The target was the S-adenosylmethionine decarboxylase proenzyme from Parvarchaeum.

Target sequence: MKKRFKKSNVFESNLVPVIGKHMFGNLWDIDDSILKNLELLKNVVIEAAKTGNLHIIDIMERQFNQKDSPDLGGVSIIALITESHISLHTWPESRYATVDIYSCGSESNPVMAFDYIVSVLKPVSYKVFSADRSTISEKNDSKVFNNL

Starting minibinder: RRGRKLSNDEIEREYFEFKEAMAEAEREFGRPASPEARALMINIFVLVARKPPPGEARAAGRELIERFEALSPEDRAIVLALAGEELEEFRRAQ

Co-folded model of the target and the binder:
């Protein structure tokens, strides 16, 4: 495996760069049958956590129905992990999902967990945000807002 | 000795190199891999990169082999091109 991958460097490719400990994003144009499938999505969250070395303590899931319809609607999954949380929310009617992965563990890879979800859900396009939430002292951070 | 544990940063770097190799394999075969095949290839990378204790590694490897065998012929071809040596190593460890 390693020898097969030596020809490329993540910094010389179009791969997603390494980003901070809080990864979150918007996923567009996902097959709505995937977005309605609670058990599949729960397994995706569990496998994403394993991929990112995130340890699930507890997981909550709920599926909603569309208003005035027997059709199954969106899914919400929230996983409590030892390093913080993972969330996945879907809107099948809009072919849309949101992902939030916050981890403060030094041995965790939230970018890999986010990428696993993208790789398996196969959105046509997505937008990813990252935030460094490791700054404990406000004096070492920028754009601090104060309550007067 | 081959197979030393990688640092967390090294794992992330190699992961995205692996993702590029996966995309190249899909292009060479003229089709994207199924979600199941993509998940399998990612799980193969993770097993090799994180190197869990031998008992866990054998059990994980056995599961990955079973998932590989359940793929379509087209998906198996892509997976073999990317990770065929690793699958053979998993078989030998059984």
């Amino acid at each position: 495996m390693k020898k097969r991958f030596k020809k490329s460097n993540v910094f010389e490719s179009n791969l997603v760069p390494v980003i901070g400990k809080h990864m979150f994003g918007n996923l567009w144009d996902i097959d709505d049958s995937i977005l309605k499938n609670l058990e599949l999505l729960k397994n995706v969250v569990i496998e994403a956590a394993k991929t990112g070395n995130l340890h699930i303590i507890d997981i909550m899931e709920r599926q909603f129905n569309q208003k005035d319809s027997p059709d199954l609607g969106g899914v919400s999954i929230i996983a409590l992990i030892t390093e913080s949380h993972i969330s996945l929310h879907t809107w099948p009617e809009s072919r849309y999902a949101t992902v939030d992965i916050y981890s403060c563990g030094s041995e965790s890879n939230p970018v890999m967990a986010f990428d696993y979800i993208v790789s398996v859900l196969k959105p046509v396009s997505y937008k990813v945000f990252s935030a460094d939430r490791s700054t404990i002292s406000e004096k070492n951070d920028s754009k601090v807002f104060n309550n007067l | 000795r081959r197979g030393r544990k990688l640092s967390n940063d090294e794992i992330e770097r190699e992961y995205f190199e692996f993702k590029e190799a996966m995309a190249e394999a899909e292009r060479e075969f003229g089709r994207p891999a199924s979600p199941e095949a993509r998940a399998l290839m990612i799980n193969i990378f993770v097993l090799v990169a994180r190197k869990p204790p031998p008992g866990e590694a054998r059990a994980a490897g056995r599961e990955l082999i079973e998932r590989f065998e359940a793929l379509s012929p087209e998906d198996r071809a892509i997976v073999l091109a990317l990770a065929g040596e690793e699958l053979e190593e998993f078989r030998r460890a059984q």

Every structure and binding effect here was computed rather than measured, and could be mistaken.

We begin with I42W/V46A, in the binder's second helix, where Ile42 rested on target Tyr116 and Val46 on target Thr51. The bottom line was far poorer predicted binding. No reliable pose emerged. Tryptophan may have crowded the interface, or alanine left a gap; this candidate could not separate the two.

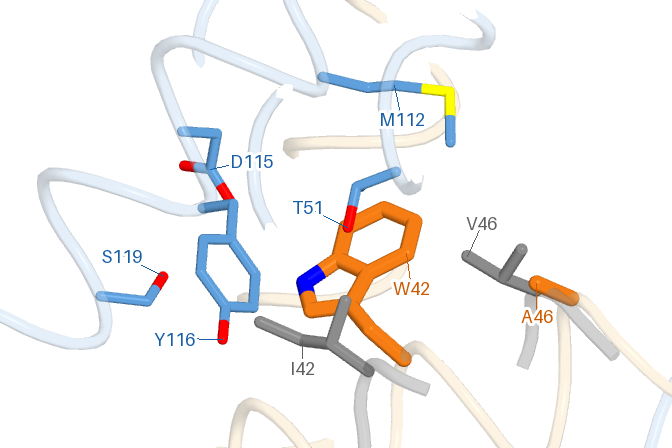
I42W/V46A overlaid on the parent's pose near target Thr51 and Tyr116, with old side chains gray, new ones orange and target residues blue. The close-ups each come from a single predicted structure, whose polar contacts are dashed; the description keeps to bonds found in a majority of the models.

Next came N8T/R13L, in the first helix. Asn8 hydrogen-bonded to target Asn109 and the backbone of Ser106 and Ser108, and leaned on Glu107; Arg13 had no lasting partner. Carrying both substitutions, the modelled complex appeared about as stable as the parent's, which we kept. In a shifted pose, Leu13 made no steady contact, while Thr8 retained Glu107 and bonded to Asn109 through backbone, perhaps enough to hold that loop.

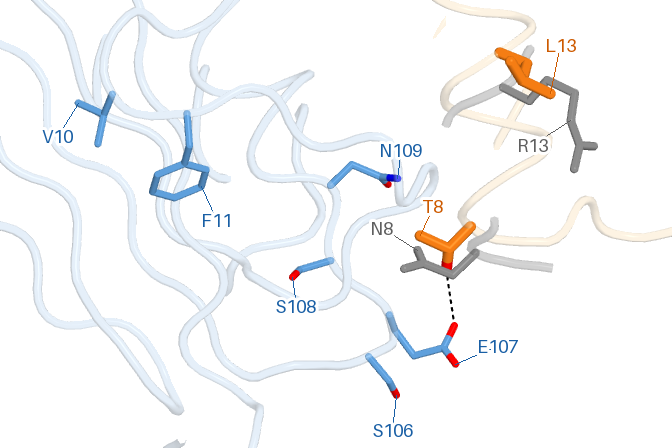
N8T/R13L, with target Ser106, Glu107, Ser108 and Asn109.

N8E/V46T changed that same loop-binding asparagine, along with the valine on target Thr51. Introduced into this binder, the pair impaired predicted binding. Glu8 kept only the Glu107 contact, and Thr46 merely grazed target Lys50 and Thr51. The pose moved, and binder Arg38 gained backbone partners at target Ser119 and Val120. Lost loop bonds, neighboring negative charges or looser packing could each have outweighed that gain.

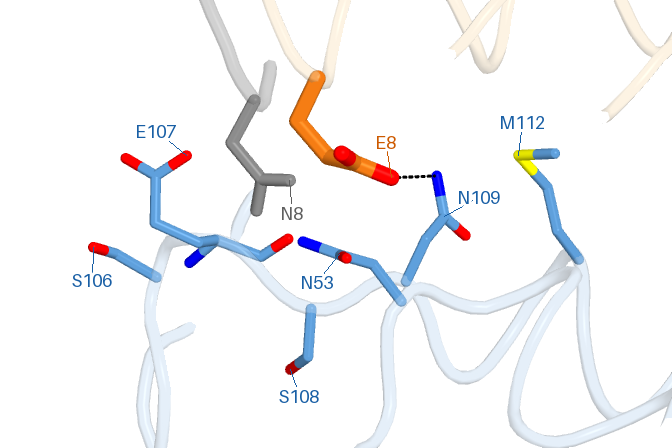
N8E beside the target loop from Ser106 to Asn109.

A83T altered a fourth-helix alanine that just brushed target Arg4. Here the model expected binding to fall. Thr83 found no steady partner and the pose shifted, but so faint a lost contact hardly explained the result.

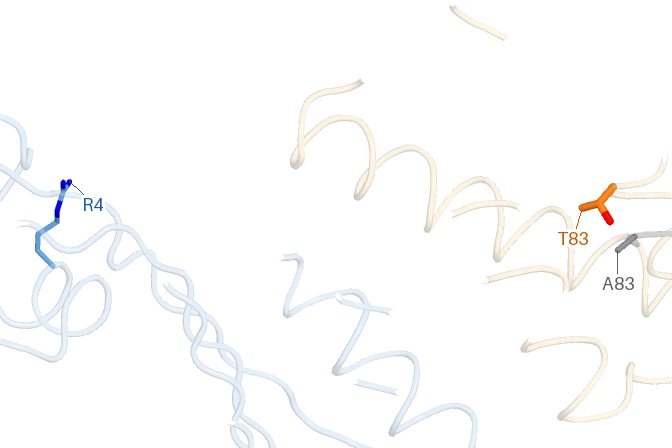
A83T and target Arg4.

E12V replaced a first-helix glutamate that hydrogen-bonded to target Asn109 and lay against it and Val111. The substitution was predicted to be strongly unfavorable for binding. The model could not place the binder with confidence, plausibly because valine's side chain is short and cannot hydrogen-bond.

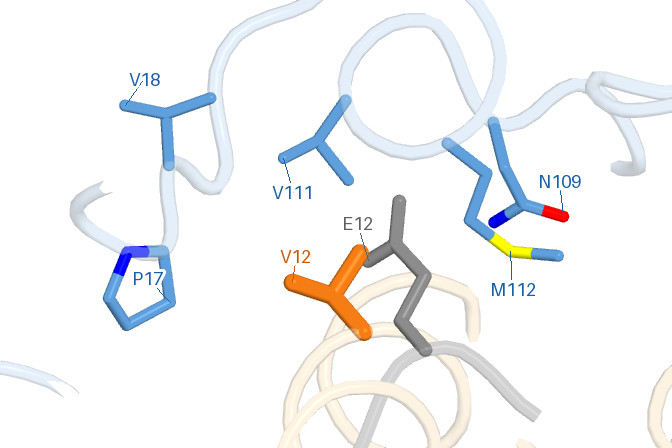
E12V, with target Asn109, Val111 and Met112.

P35H/A39V took us back to the second helix, where Pro35 sat against target Lys122 and Ala39 against Tyr116. The predicted verdict was poorer binding. As the pose shifted, His35 met target Val120, while Val39 only skimmed Tyr116 and Val120. The larger valine may have disturbed a close fit, though histidine could share the blame.

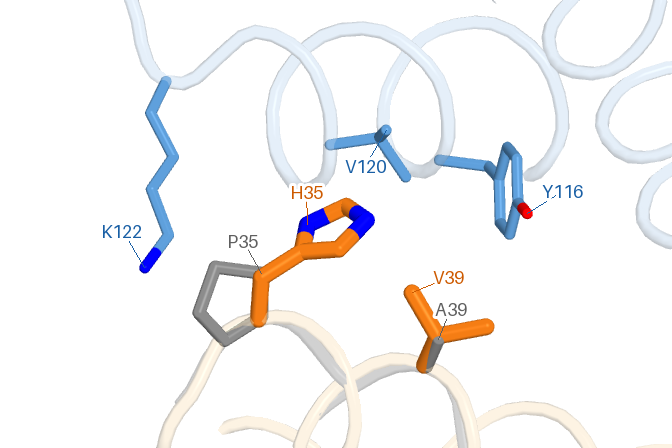
P35H/A39V near target Tyr116, Val120 and Lys122, with the old binder overlaid on the new pose.

P35N changed only the proline beside target Lys122. With it, the computed complex looked about as stable as the parent's, and the parent stayed. The binder moved, with Asn35 touching target Val120 and hydrogen-bonding to its backbone, apparently an even trade.

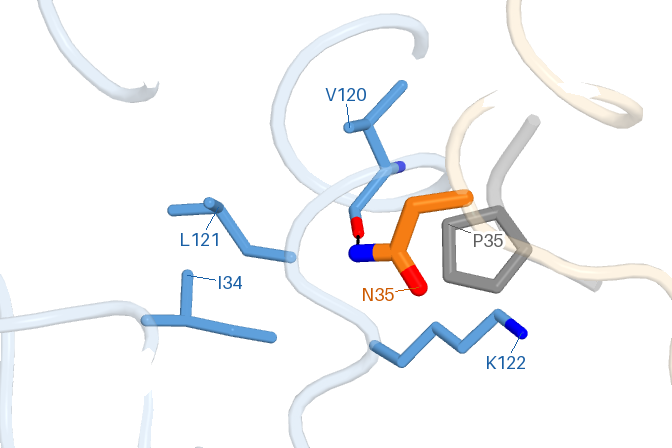
P35N, with target Val120 and Lys122.

R38H replaced a second-helix arginine that had only glancing contact with target Ser119 and Lys122. In this binder, it improved predicted binding and was carried forward. His38 settled against Lys122, and in the adjusted pose the backbone of binder Ala33 hydrogen-bonded to that lysine too. A compact, largely neutral ring probably made a better neighbor for lysine than another positive charge.

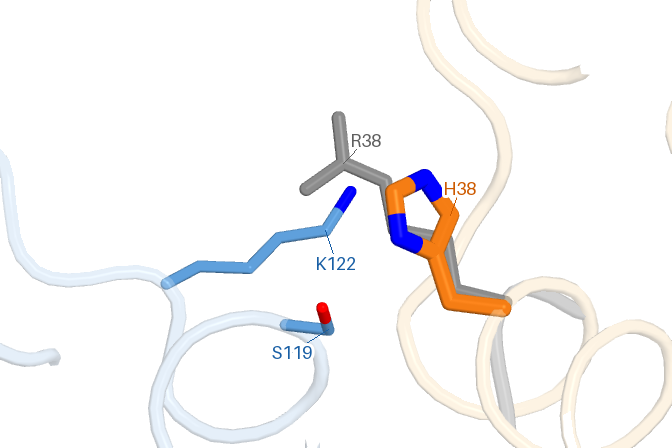
R38H near target Ser119 and Lys122, with the old binder overlaid on the new pose.

On this new parent came N43Q/K51Q. Asn43, in the second helix, hydrogen-bonded to target Glu47; the binder's loop residue Lys51 had no regular partner. The model expected binding to hold, and neither substitution was kept. The longer Gln43 bonded to target Thr51 instead, while Gln51 stayed unengaged. With the pose shifted, binder His38 gained target Ser119 and Ile42 gained Thr51, but Ala33 lost Lys122, and Pro35 lost both Val120 and Lys122. Gains and losses seemingly cancelled.

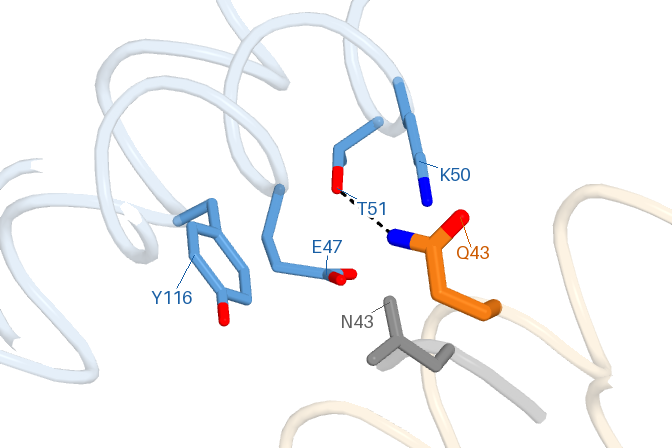
N43Q, with target Glu47 and Thr51.

D9E/F16I lay in the first helix. Asp9 made no steady contact, whereas Phe16 covered target Val111 and Asp115. The pair was computed to be highly unfavorable for binding. No dependable pose remained. Losing the broad aromatic ring seemed the likelier cause, although it was not tested alone.

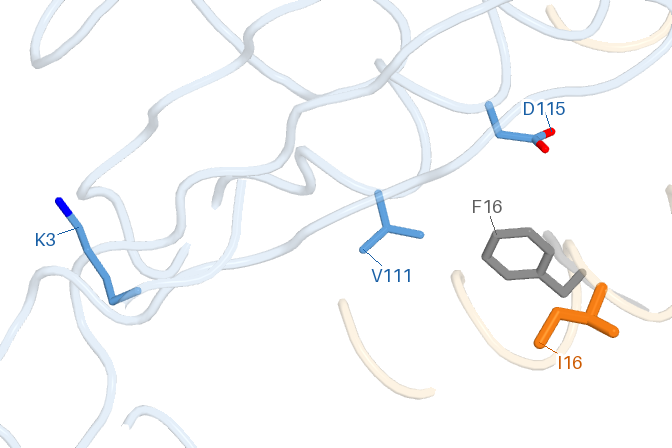
F16I, with target Val111 and Asp115.

E12M revisited the glutamate bonded to target Asn109, which in this parent also touched Val111 and Met112. The upshot was much poorer predicted binding. Met12 lay against target Val18, Asn109 and Val111, but the hydrogen bond and the Met112 contact were gone, as was binder Pro35's contact with Lys122. Taken with the valine result, this suggested that the position needed a polar tip, which nonpolar length could not replace.

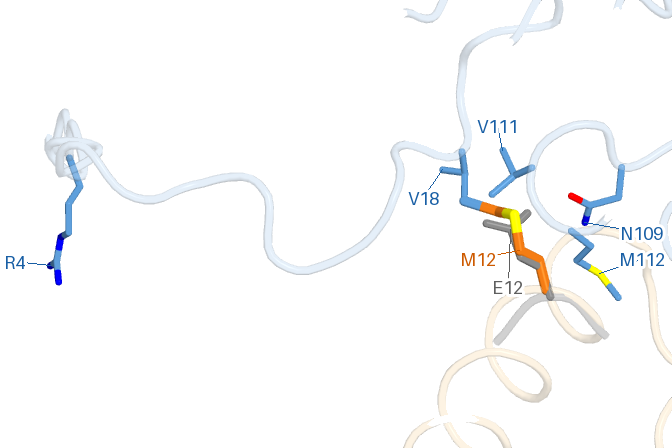
E12M, with target Val18, Asn109, Val111 and Met112.

V46A, by itself, trimmed the valine resting on target Thr51. The modelled complex appeared far less stable than the parent's. There was no trustworthy pose, so valine's methyl groups probably supplied essential packing. Alanine might therefore have sufficed to sink I42W/V46A, leaving the effect of tryptophan unknown.

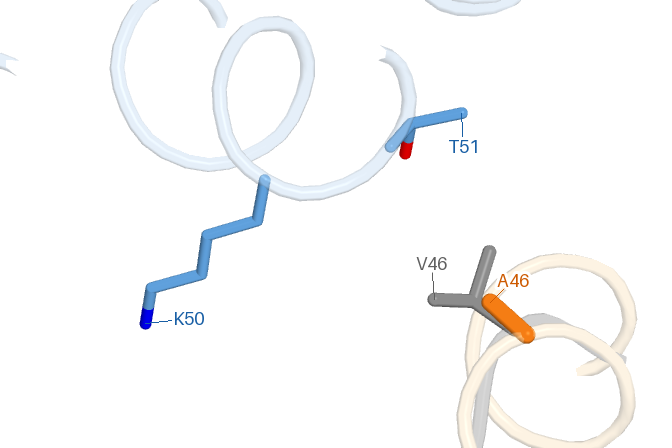
V46A overlaid on the parent's pose, beside target Lys50 and Thr51.

F16Y/P32D added a hydroxyl to the ring on target Val111 and Asp115, and replaced a loop proline that grazed target Lys122. Together, the substitutions severely impaired predicted binding. The binder had no convincing placement. The hydroxyl may not have fitted, or the loop may have needed proline's rigidity.

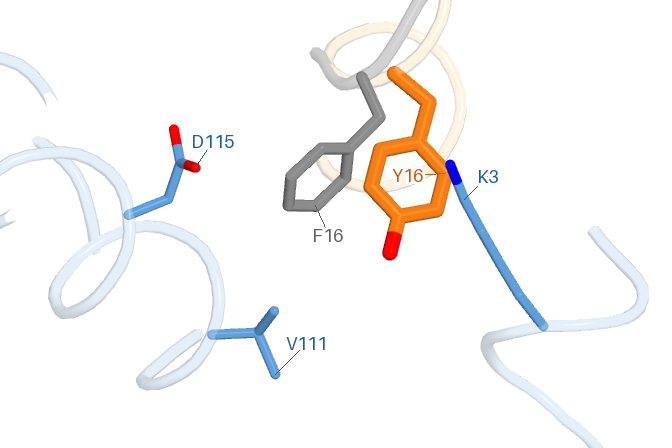
F16Y overlaid on the parent's pose, near target Val111 and Asp115.

F16V/A39Q changed the same phenylalanine, plus the alanine against target Tyr116. The model expected binding to fall steeply. It offered no credible pose. Valine may have covered too little of Val111, and glutamine may have been too large beside Tyr116; either could have been responsible.

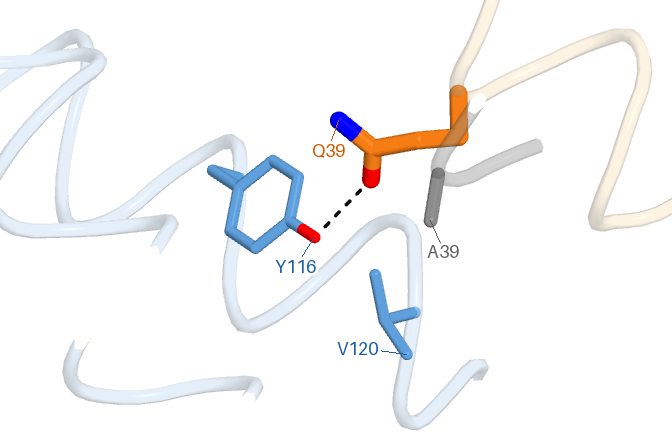
A39Q, with target Tyr116 and Val120.

P35M/A81P replaced the proline lying on target Val120 and Lys122, and a fourth-helix alanine with no stable target contact. This combination was predicted to be strongly favorable for binding, and it was kept. In a shifted pose, Met35 reached target Ile34, Leu40 and Val120, while binder His38 exchanged its packing on Lys122 for a hydrogen bond. A flexible, nonpolar side chain filling that hydrophobic patch was the natural explanation. Pro81 remained without a steady partner, but an indirect contribution could not be excluded.

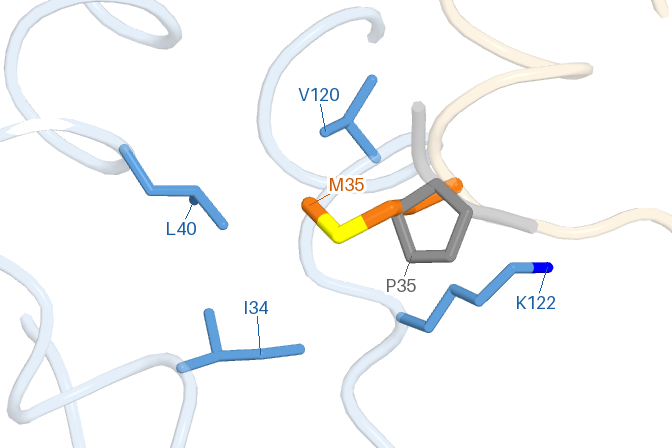
P35M, with target Ile34, Leu40, Val120 and Lys122.

That candidate, carrying P35M/R38H/A81P, was the best overall, with a confidently modelled interface and predicted binding far better than the start's.

Final sequence: RRGRKLSNDEIEREYFEFKEAMAEAEREFGRPASMEAHALMINIFVLVARKPPPGEARAAGRELIERFEALSPEDRAIVLPLAGEELEEFRRAQ

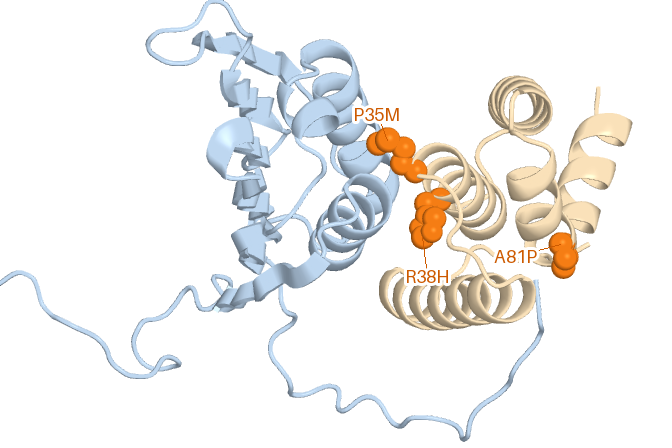
The whole final complex, with the target pale blue, the binder pale orange and the side chains that differ from the start as orange spheres.

So what did this target want? On the binder's first helix, the predictions favored Glu12 bonded to target Asn109 and, less directly, Phe16 over Val111 and Asp115. Position 8 accepted asparagine or threonine. Ile11, Tyr15 and Lys19 were never varied, but supplied packing on target Met112, hydrogen bonds to Asp115 and Ser119, and a salt bridge to Asp115.

On the second helix, the predictions favored Val46 on target Thr51, histidine at 38 beside Lys122, and probably a long nonpolar residue at 35, with Ala39 and Ile42 against Tyr116. Binder Asn43 and Arg50 added hydrogen bonds to target Glu47 and the backbone of Lys50 and Thr51, and third-helix Arg67 paired with Glu47.

The predictions argued against nonpolar residues at 12, alanine at 46 and threonine at 83. On the weaker evidence of paired substitutions, they also discouraged replacing Phe16, enlarging Ala39 or putting glutamate at 8.